User: The target is a peptidase C39-like domain-containing protein from Enterobacterales.

Target sequence: MLIPSKQGDLDCLCGIYSLVNMSTWFYGDRIKPRPLFNYLLREYSEYWSLYKCLTQGIDIPEMDYLIKRLASKYPSQAPLRVTTPFRYKDGLTTQKILSACQVFLDTHTTSRRLILLGDQWHWSLVEHMDSEYLYFFDSHQQEKVSRTSYGLRGNKVRRLYSESVYFVEISPL

Starting minibinder: GFELEAEIEESEEDVNVIVWVFDKETGDGYILVVKKDLEEAKEKIEKVKELVEKYKKGEFTEEDYKELVKTLDELFDL

Backbone model:
């Protein structure tokens, strides 16, 4: 059983941990979490404040950059594909986004699939969904979240940012 | 417009490909990272190089983007 790497109670490192956890979810023990974590922080610090990262977390431009740097570490492992299917789209609803997420995760393919998802407070990885819940491979304690807790506007417990949804997949060798 | 970054490194037997492409108008983003057999991937790699050169010349269109994405999908599945 894979166990995600865990952040502390007081830091906002969930974005960095999500990228480490994504890598270990795909590659298992072939990826050492601590060197990768250190690498991502070093890459982040070239352009952004570590104080901001620790106390406020990371935003979409920072996540995009870190995904590019993470991708450059994998060329010899397995084919990786990352897309941003809902970014800057009009006419979206929460139901449309979550339905598309479930279809992505449920489609039978030879590839393995995860969704990297951010809300106003947290980044995490959706490893599967059912009709009621999202199930996370999470760096803290967010293991299961009701689909109905999400909204695109600020009128629900969790604000789903359409631009913060990444479809991630690895094809077998 | 578009943002496109590509790294293509060929050895005797293999090709390593990293492509990042982003459509600023639609928000579509695509990152591909693959290592493939050079002979098997040769035609697709030449297409990627062709499209990257069009981008560098400022000639990259929406049709070129669609062709790039199709080629990247084929490399992923190869």
């Amino acid at each position: 059983m894979l166990i995600p790497s865990k952040q502390g109670d007081l830091d906002c490192l969930c974005g960095i941990y999500s990228l480490v956890n994504m890598s270990t979810w795909f590659y298992g023990d072939r990826i050492k979490p601590r060197p990768l974590f250190n690498y991502l922080l070093r890459e982040y610090s070239e352009y952004w404040s570590l104080y901001k990262c620790l106390t406020q977390g990371i935003d979409i431009p920072e996540m995009d950059y870190l995904i590019k740097r993470l991708a450059s570490k994998y060329p010899s492992q397995a084919p990786l594909r990352v897309t941003t299917p809902f970014r800057y789209k009009d006419g979206l609803t929460t139901q449309k986004i979550l339905s598309a997420c479930q279809v992505f995760l449920d489609t039978h393919t030879t590839s393995r699939r995860l969704i990297l998802l951010g809300d106003q407070w947290h980044w995490s990885l959706v490893e599967h969904m059912d009709s009621e819940y999202l199930y996370f491979f999470d760096s803290h304690q967010q293991e299961k979240v009701s689909r109905t807790s999400y909204g695109l506007r600020g009128n629900k417990v969790r604000r789903l940012y359409s631009e913060s949804v990444y479809f991630v997949e690895i094809s077998p060798l | 417009g578009f943002e496109l970054e590509a790294e293509i490194e060929e050895s005797e037997e293999d090709v390593n490909v990293i492509v990042w492409v982003f459509d600023k108008e639609t928000g579509d983003g695509y990152i591909l990272v693959v290592k493939k057999d050079l002979e098997e991937a040769k035609e697709k790699i030449e297409k990627v190089k062709e499209l990257v050169e069009k981008y560098k010349k400022g000639e990259f269109t929406e049709e070129d983007y669609k062709e790039l994405v199709k080629t990247l999908d084929e490399l992923f599945d190869l």

All structures and binding effects here are computed rather than measured.

In the first step, is predicted binding lower or higher after the binder replacement G27K?

Model: Lower. G27, in the binder's third strand, makes a backbone hydrogen bond to target T84, whereas the lysine variant cannot be placed reliably. A side chain may fit poorly here. The starting design remains the baseline.

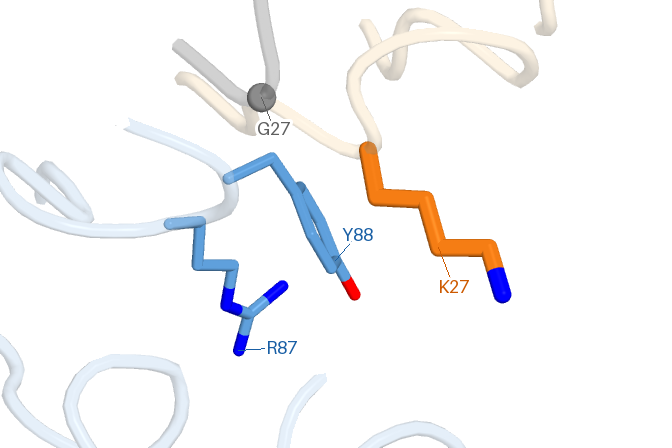
G27K near target R87 and Y88, with the old side chain gray, the new one orange and target residues blue. The close-ups each come from a single predicted structure, whose polar contacts are dashed; the text follows the consensus of the predictions, so the two can differ.

User: Label V34A as a predicted gain, loss or neutral change.

Model: Gain, and it becomes the baseline. Both valine and alanine rest against target P79 from the third strand, so the contacts don't explain the improvement.

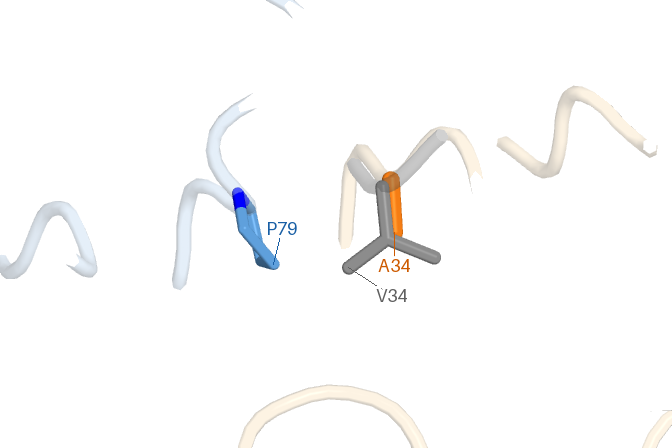
V34A beside target P79.

User: True or false: G29H with F76Y is expected to boost affinity.

Model: False; predicted affinity stays about level, and neither is kept. In the second helix, Y76 retains phenylalanine's packing and adds hydrogen bonds to target S111, E169 and S171. Binder H29 reaches target D64 and R87 but loses backbone pairing with T84, while binder F22 leaves target R87 and Y88. These changes may offset each other.

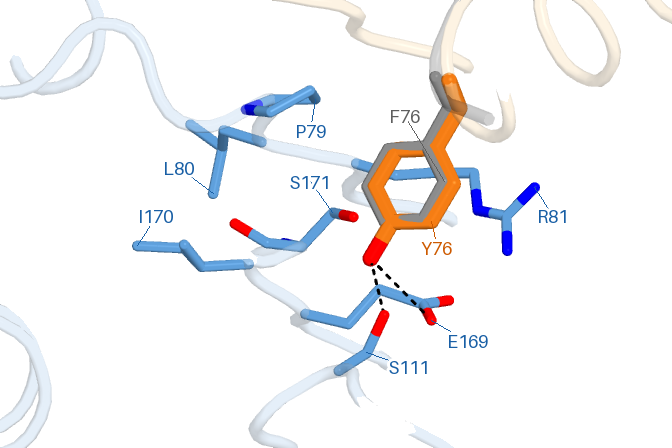
F76Y among target P79, R81, S111, E169 and S171.

User: With T26E and F76S, does the modelled binder hold on as well as before?

Model: No, it is predicted to hold on far less well, and both are dropped. No reliable binding arrangement emerges. Previously, the backbone of binder loop residue T26 bonds to target K89, and binder F76 lies against target P79, L80, R81, E169 and S171. Losing that ring is a plausible cause, though neither replacement is tested alone.

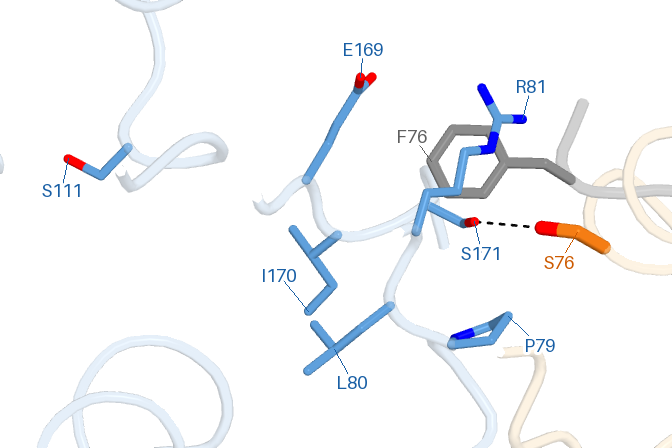
F76S among target P79, L80, R81, E169 and S171.

User: Predict the consequence of W20E for target engagement.

Model: Probably stronger engagement, so E20 joins the baseline. Tryptophan in the second strand leans on target K68. Glutamate keeps that contact and adds a salt bridge, which seems to outweigh repulsion from nearby target D64. Binder E7 also gains a salt bridge to target R69, and binder I18 and V33 meet K68, although binder G27 loses its bond to target T84.

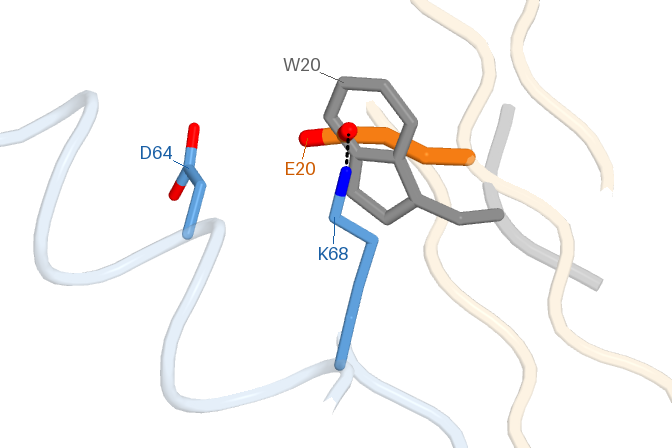
W20E beside target D64 and K68.

User: Is computed binding lower or higher after D23N with K36Y?

Model: Higher, and both carry forward. In the third strand, K36 only grazes target P79, while tyrosine packs against it, as aromatic rings often do with proline. Binder position 23 has no lasting target contact either way. This step cannot separate their contributions.

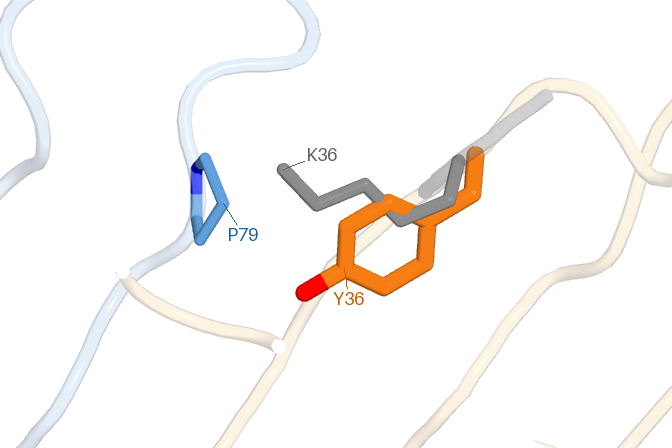
K36Y beside target P79.

User: Is D28E with E39P a predicted gain, loss or neutral change?

Model: Gain, and both enter the baseline. Binder E28 preserves aspartate's salt bridge to target K89, and its longer side chain also lies against that lysine. Position 39, in the binder's first helix, has no persistent target contact before or after. Either replacement could be responsible.

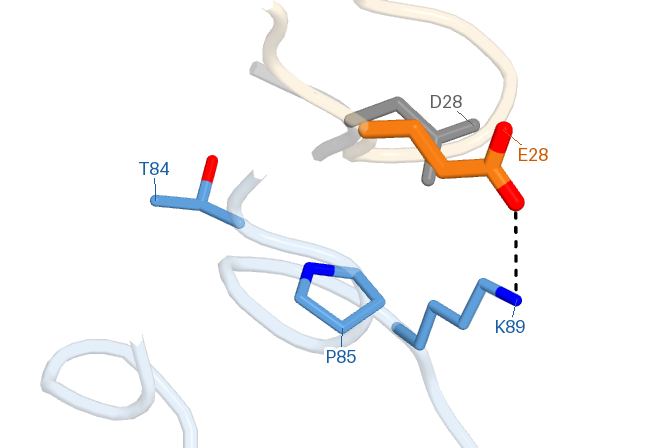
D28E near target T84, P85 and K89.

User: True or false: F22Y would raise predicted affinity.

Model: False; it stays about level, so F22 remains. Both rings reach from the second strand to target Y88. Tyrosine adds packing and a hydrogen bond with target R87, perhaps only repaying the cost of drawing its hydroxyl out of water.

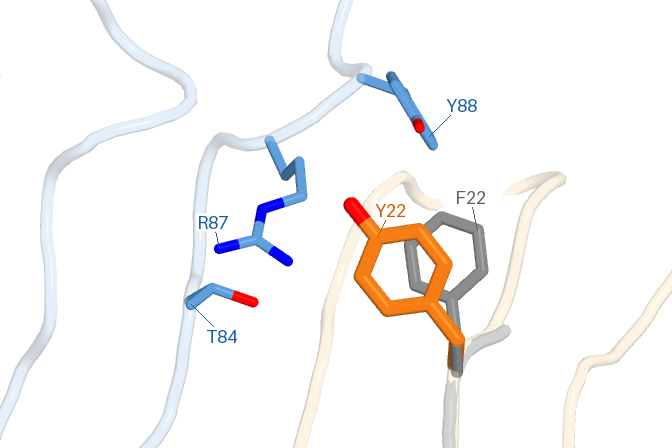
F22Y near target T84, R87 and Y88.

User: Is the L32M variant expected to hold the target as well as the baseline does?

Model: No, its predicted hold is weaker, and L32 stays. Either side chain only brushes target P79 and L80. Elsewhere, binder I18, V33 and K35 gain contacts, while binder I31 and F76 lose their packing against target K68 and L80, respectively. Methionine may shift how the third strand sits.

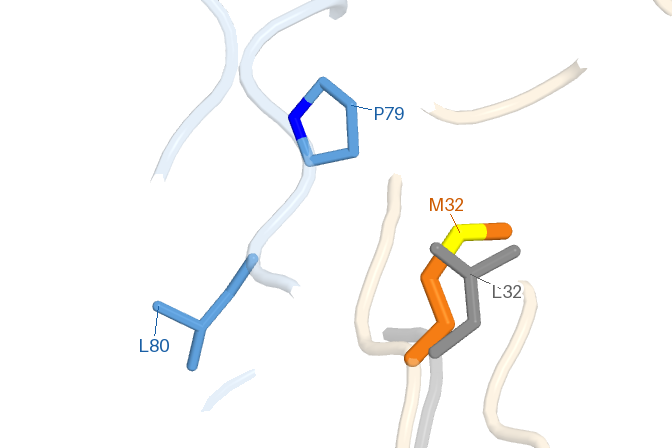
L32M beside target P79 and L80.

User: What is the predicted effect of I31Y with A34I on engagement?

Model: Probably much weaker engagement, so neither is kept. In the baseline, binder I31 touches target K68 and pairs with the backbone of V82, while binder A34 meets target P79. The variant has no dependable placement. Extra bulk may disrupt strand pairing, but which replacement matters is unresolved.

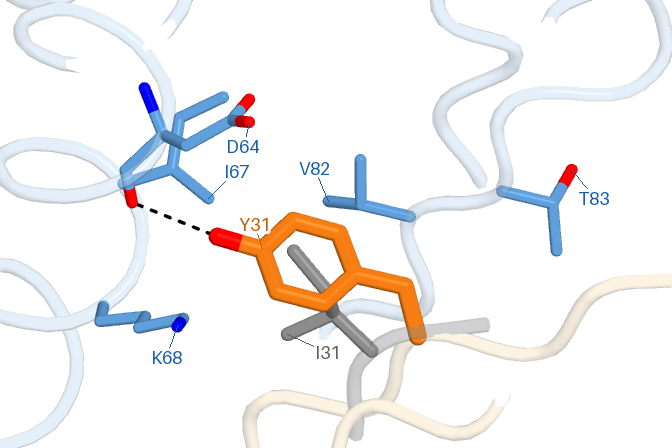
I31Y near target I67, K68 and V82.

User: Does G27D make modelled binding lower or higher?

Model: Lower, so glycine stays. Binder G27 now pairs with the backbone of target R87, and aspartate trades that bond for contact with target Y88. Binder I18 and K35 gain contacts, but I31 leaves target K68. Since both charges fare poorly here, the backbone may need glycine's flexibility or small size.

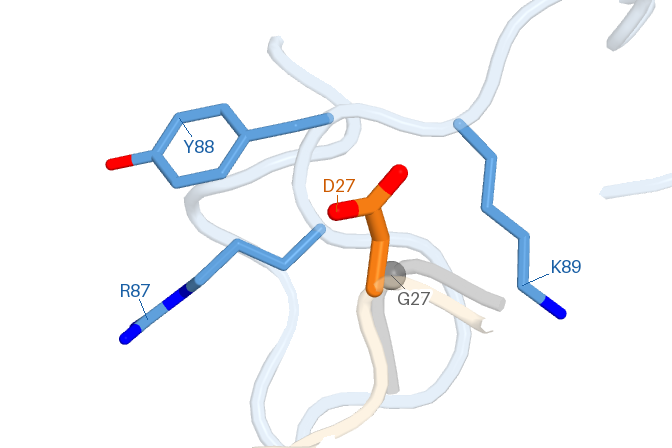
G27D near target R87, Y88 and K89.

User: How would you label E28N for predicted binding: gain, loss or neutral?

Model: Neutral, leaving the baseline unchanged. Asparagine exchanges the salt bridge and packing with target K89 for a hydrogen bond, suggesting that a negative charge is dispensable here.

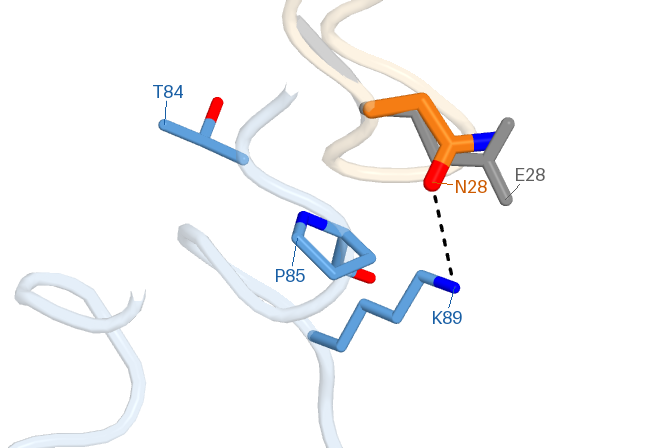
E28N near target T84, P85 and K89.

User: True or false: E28W would increase computed affinity.

Model: False; it is essentially unchanged, and E28 stays. Tryptophan gives up target K89 and settles against T83 and P85, so new packing may make up for the lost salt bridge.

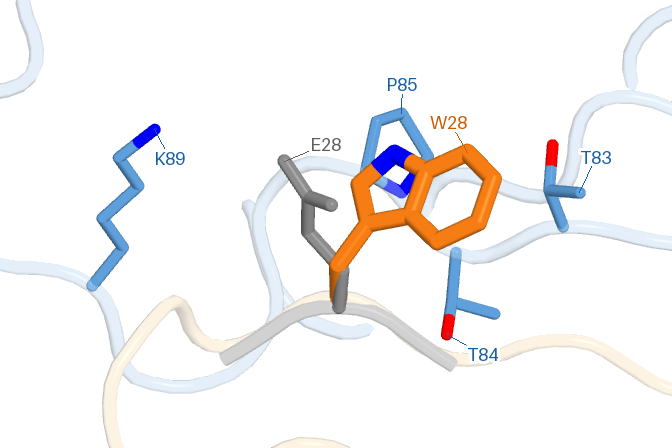
E28W near target T83, P85 and K89.

User: After Y36F, does the modelled binder hold on as well?

Model: No, it is expected to hold on less well, so Y36 remains. Tyrosine only skims target P79 in this baseline, while phenylalanine packs against it. The hydroxyl appears useful, but these contacts don't show why.

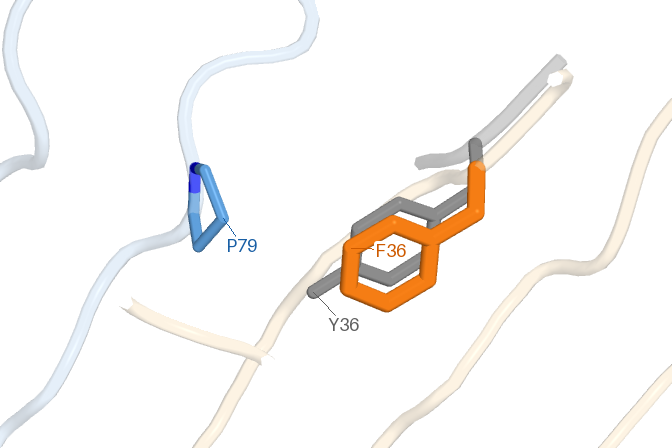
Y36F beside target P79.

User: Predict how E20W with F22Y affects engagement.

Model: Probably far weaker engagement, and both are discarded. Binder W20 still touches target K68 but cannot form the salt bridge, while binder Y22 keeps the contact with target Y88. Because F22Y alone is about neutral, losing E20 is the likelier cause.

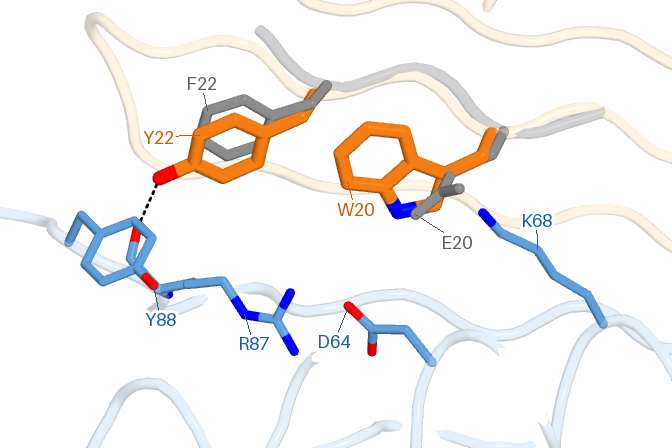
E20W and F22Y with target D64, K68, R87 and Y88.

User: Is predicted binding lower or higher after Y30V?

Model: Lower, so Y30 is retained. Its ring extends from the third strand across target R81 and T83. Valine makes only glancing contact with these and V82, probably because it is too short.

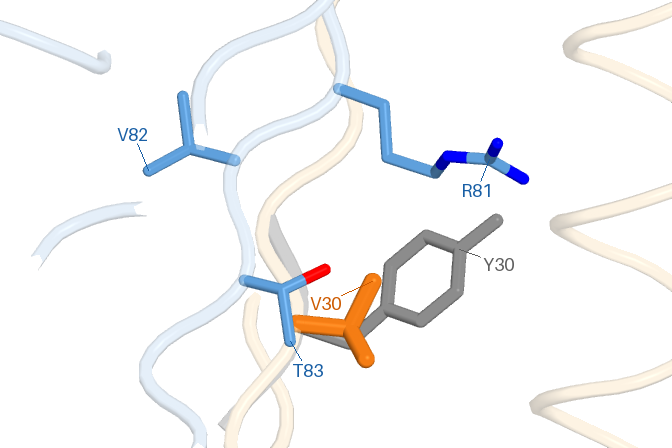
Y30V beside target R81, V82 and T83.

User: Which design comes out best, and what does this target want from a binder?

Model: The best carries W20E, D23N, D28E, V34A, K36Y and E39P. It is predicted to bind far better than the start, with a confidently modelled interface.

Final sequence: GFELEAEIEESEEDVNVIVEVFNKETGEGYILVAKYDLPEAKEKIEKVKELVEKYKKGEFTEEDYKELVKTLDELFDL

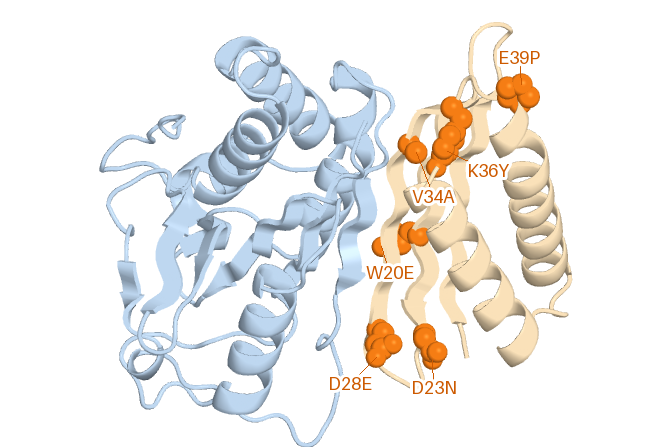
The final complex, with the target pale blue, the binder pale orange and side chains that differ from the start as orange spheres.

The predictions favor a binder strand whose G27, G29, I31 and V33 pair with the backbone of target R87, T84, V82 and L80, respectively. They favor aromatic rings at binder position 30, over target R81 and T83, and at binder position 76, against the patch around target P79 and E169. Acidic binder residues complement the target's basic ones: E20 and E5 meet K68, E7 meets R69, and D73 meets R81. Of these, only E20 is tested directly.

Elsewhere on the binder, the predictions prefer alanine to valine at 34, leucine to methionine at 32, and tyrosine to phenylalanine at 36, while position 28 accepts acidic, polar or aromatic side chains. They argue against charged residues at 27, tryptophan at 20 and valine at 30. Less certainly, since the evidence comes from paired replacements, they also discourage shrinking F76 or enlarging I31 and A34 together.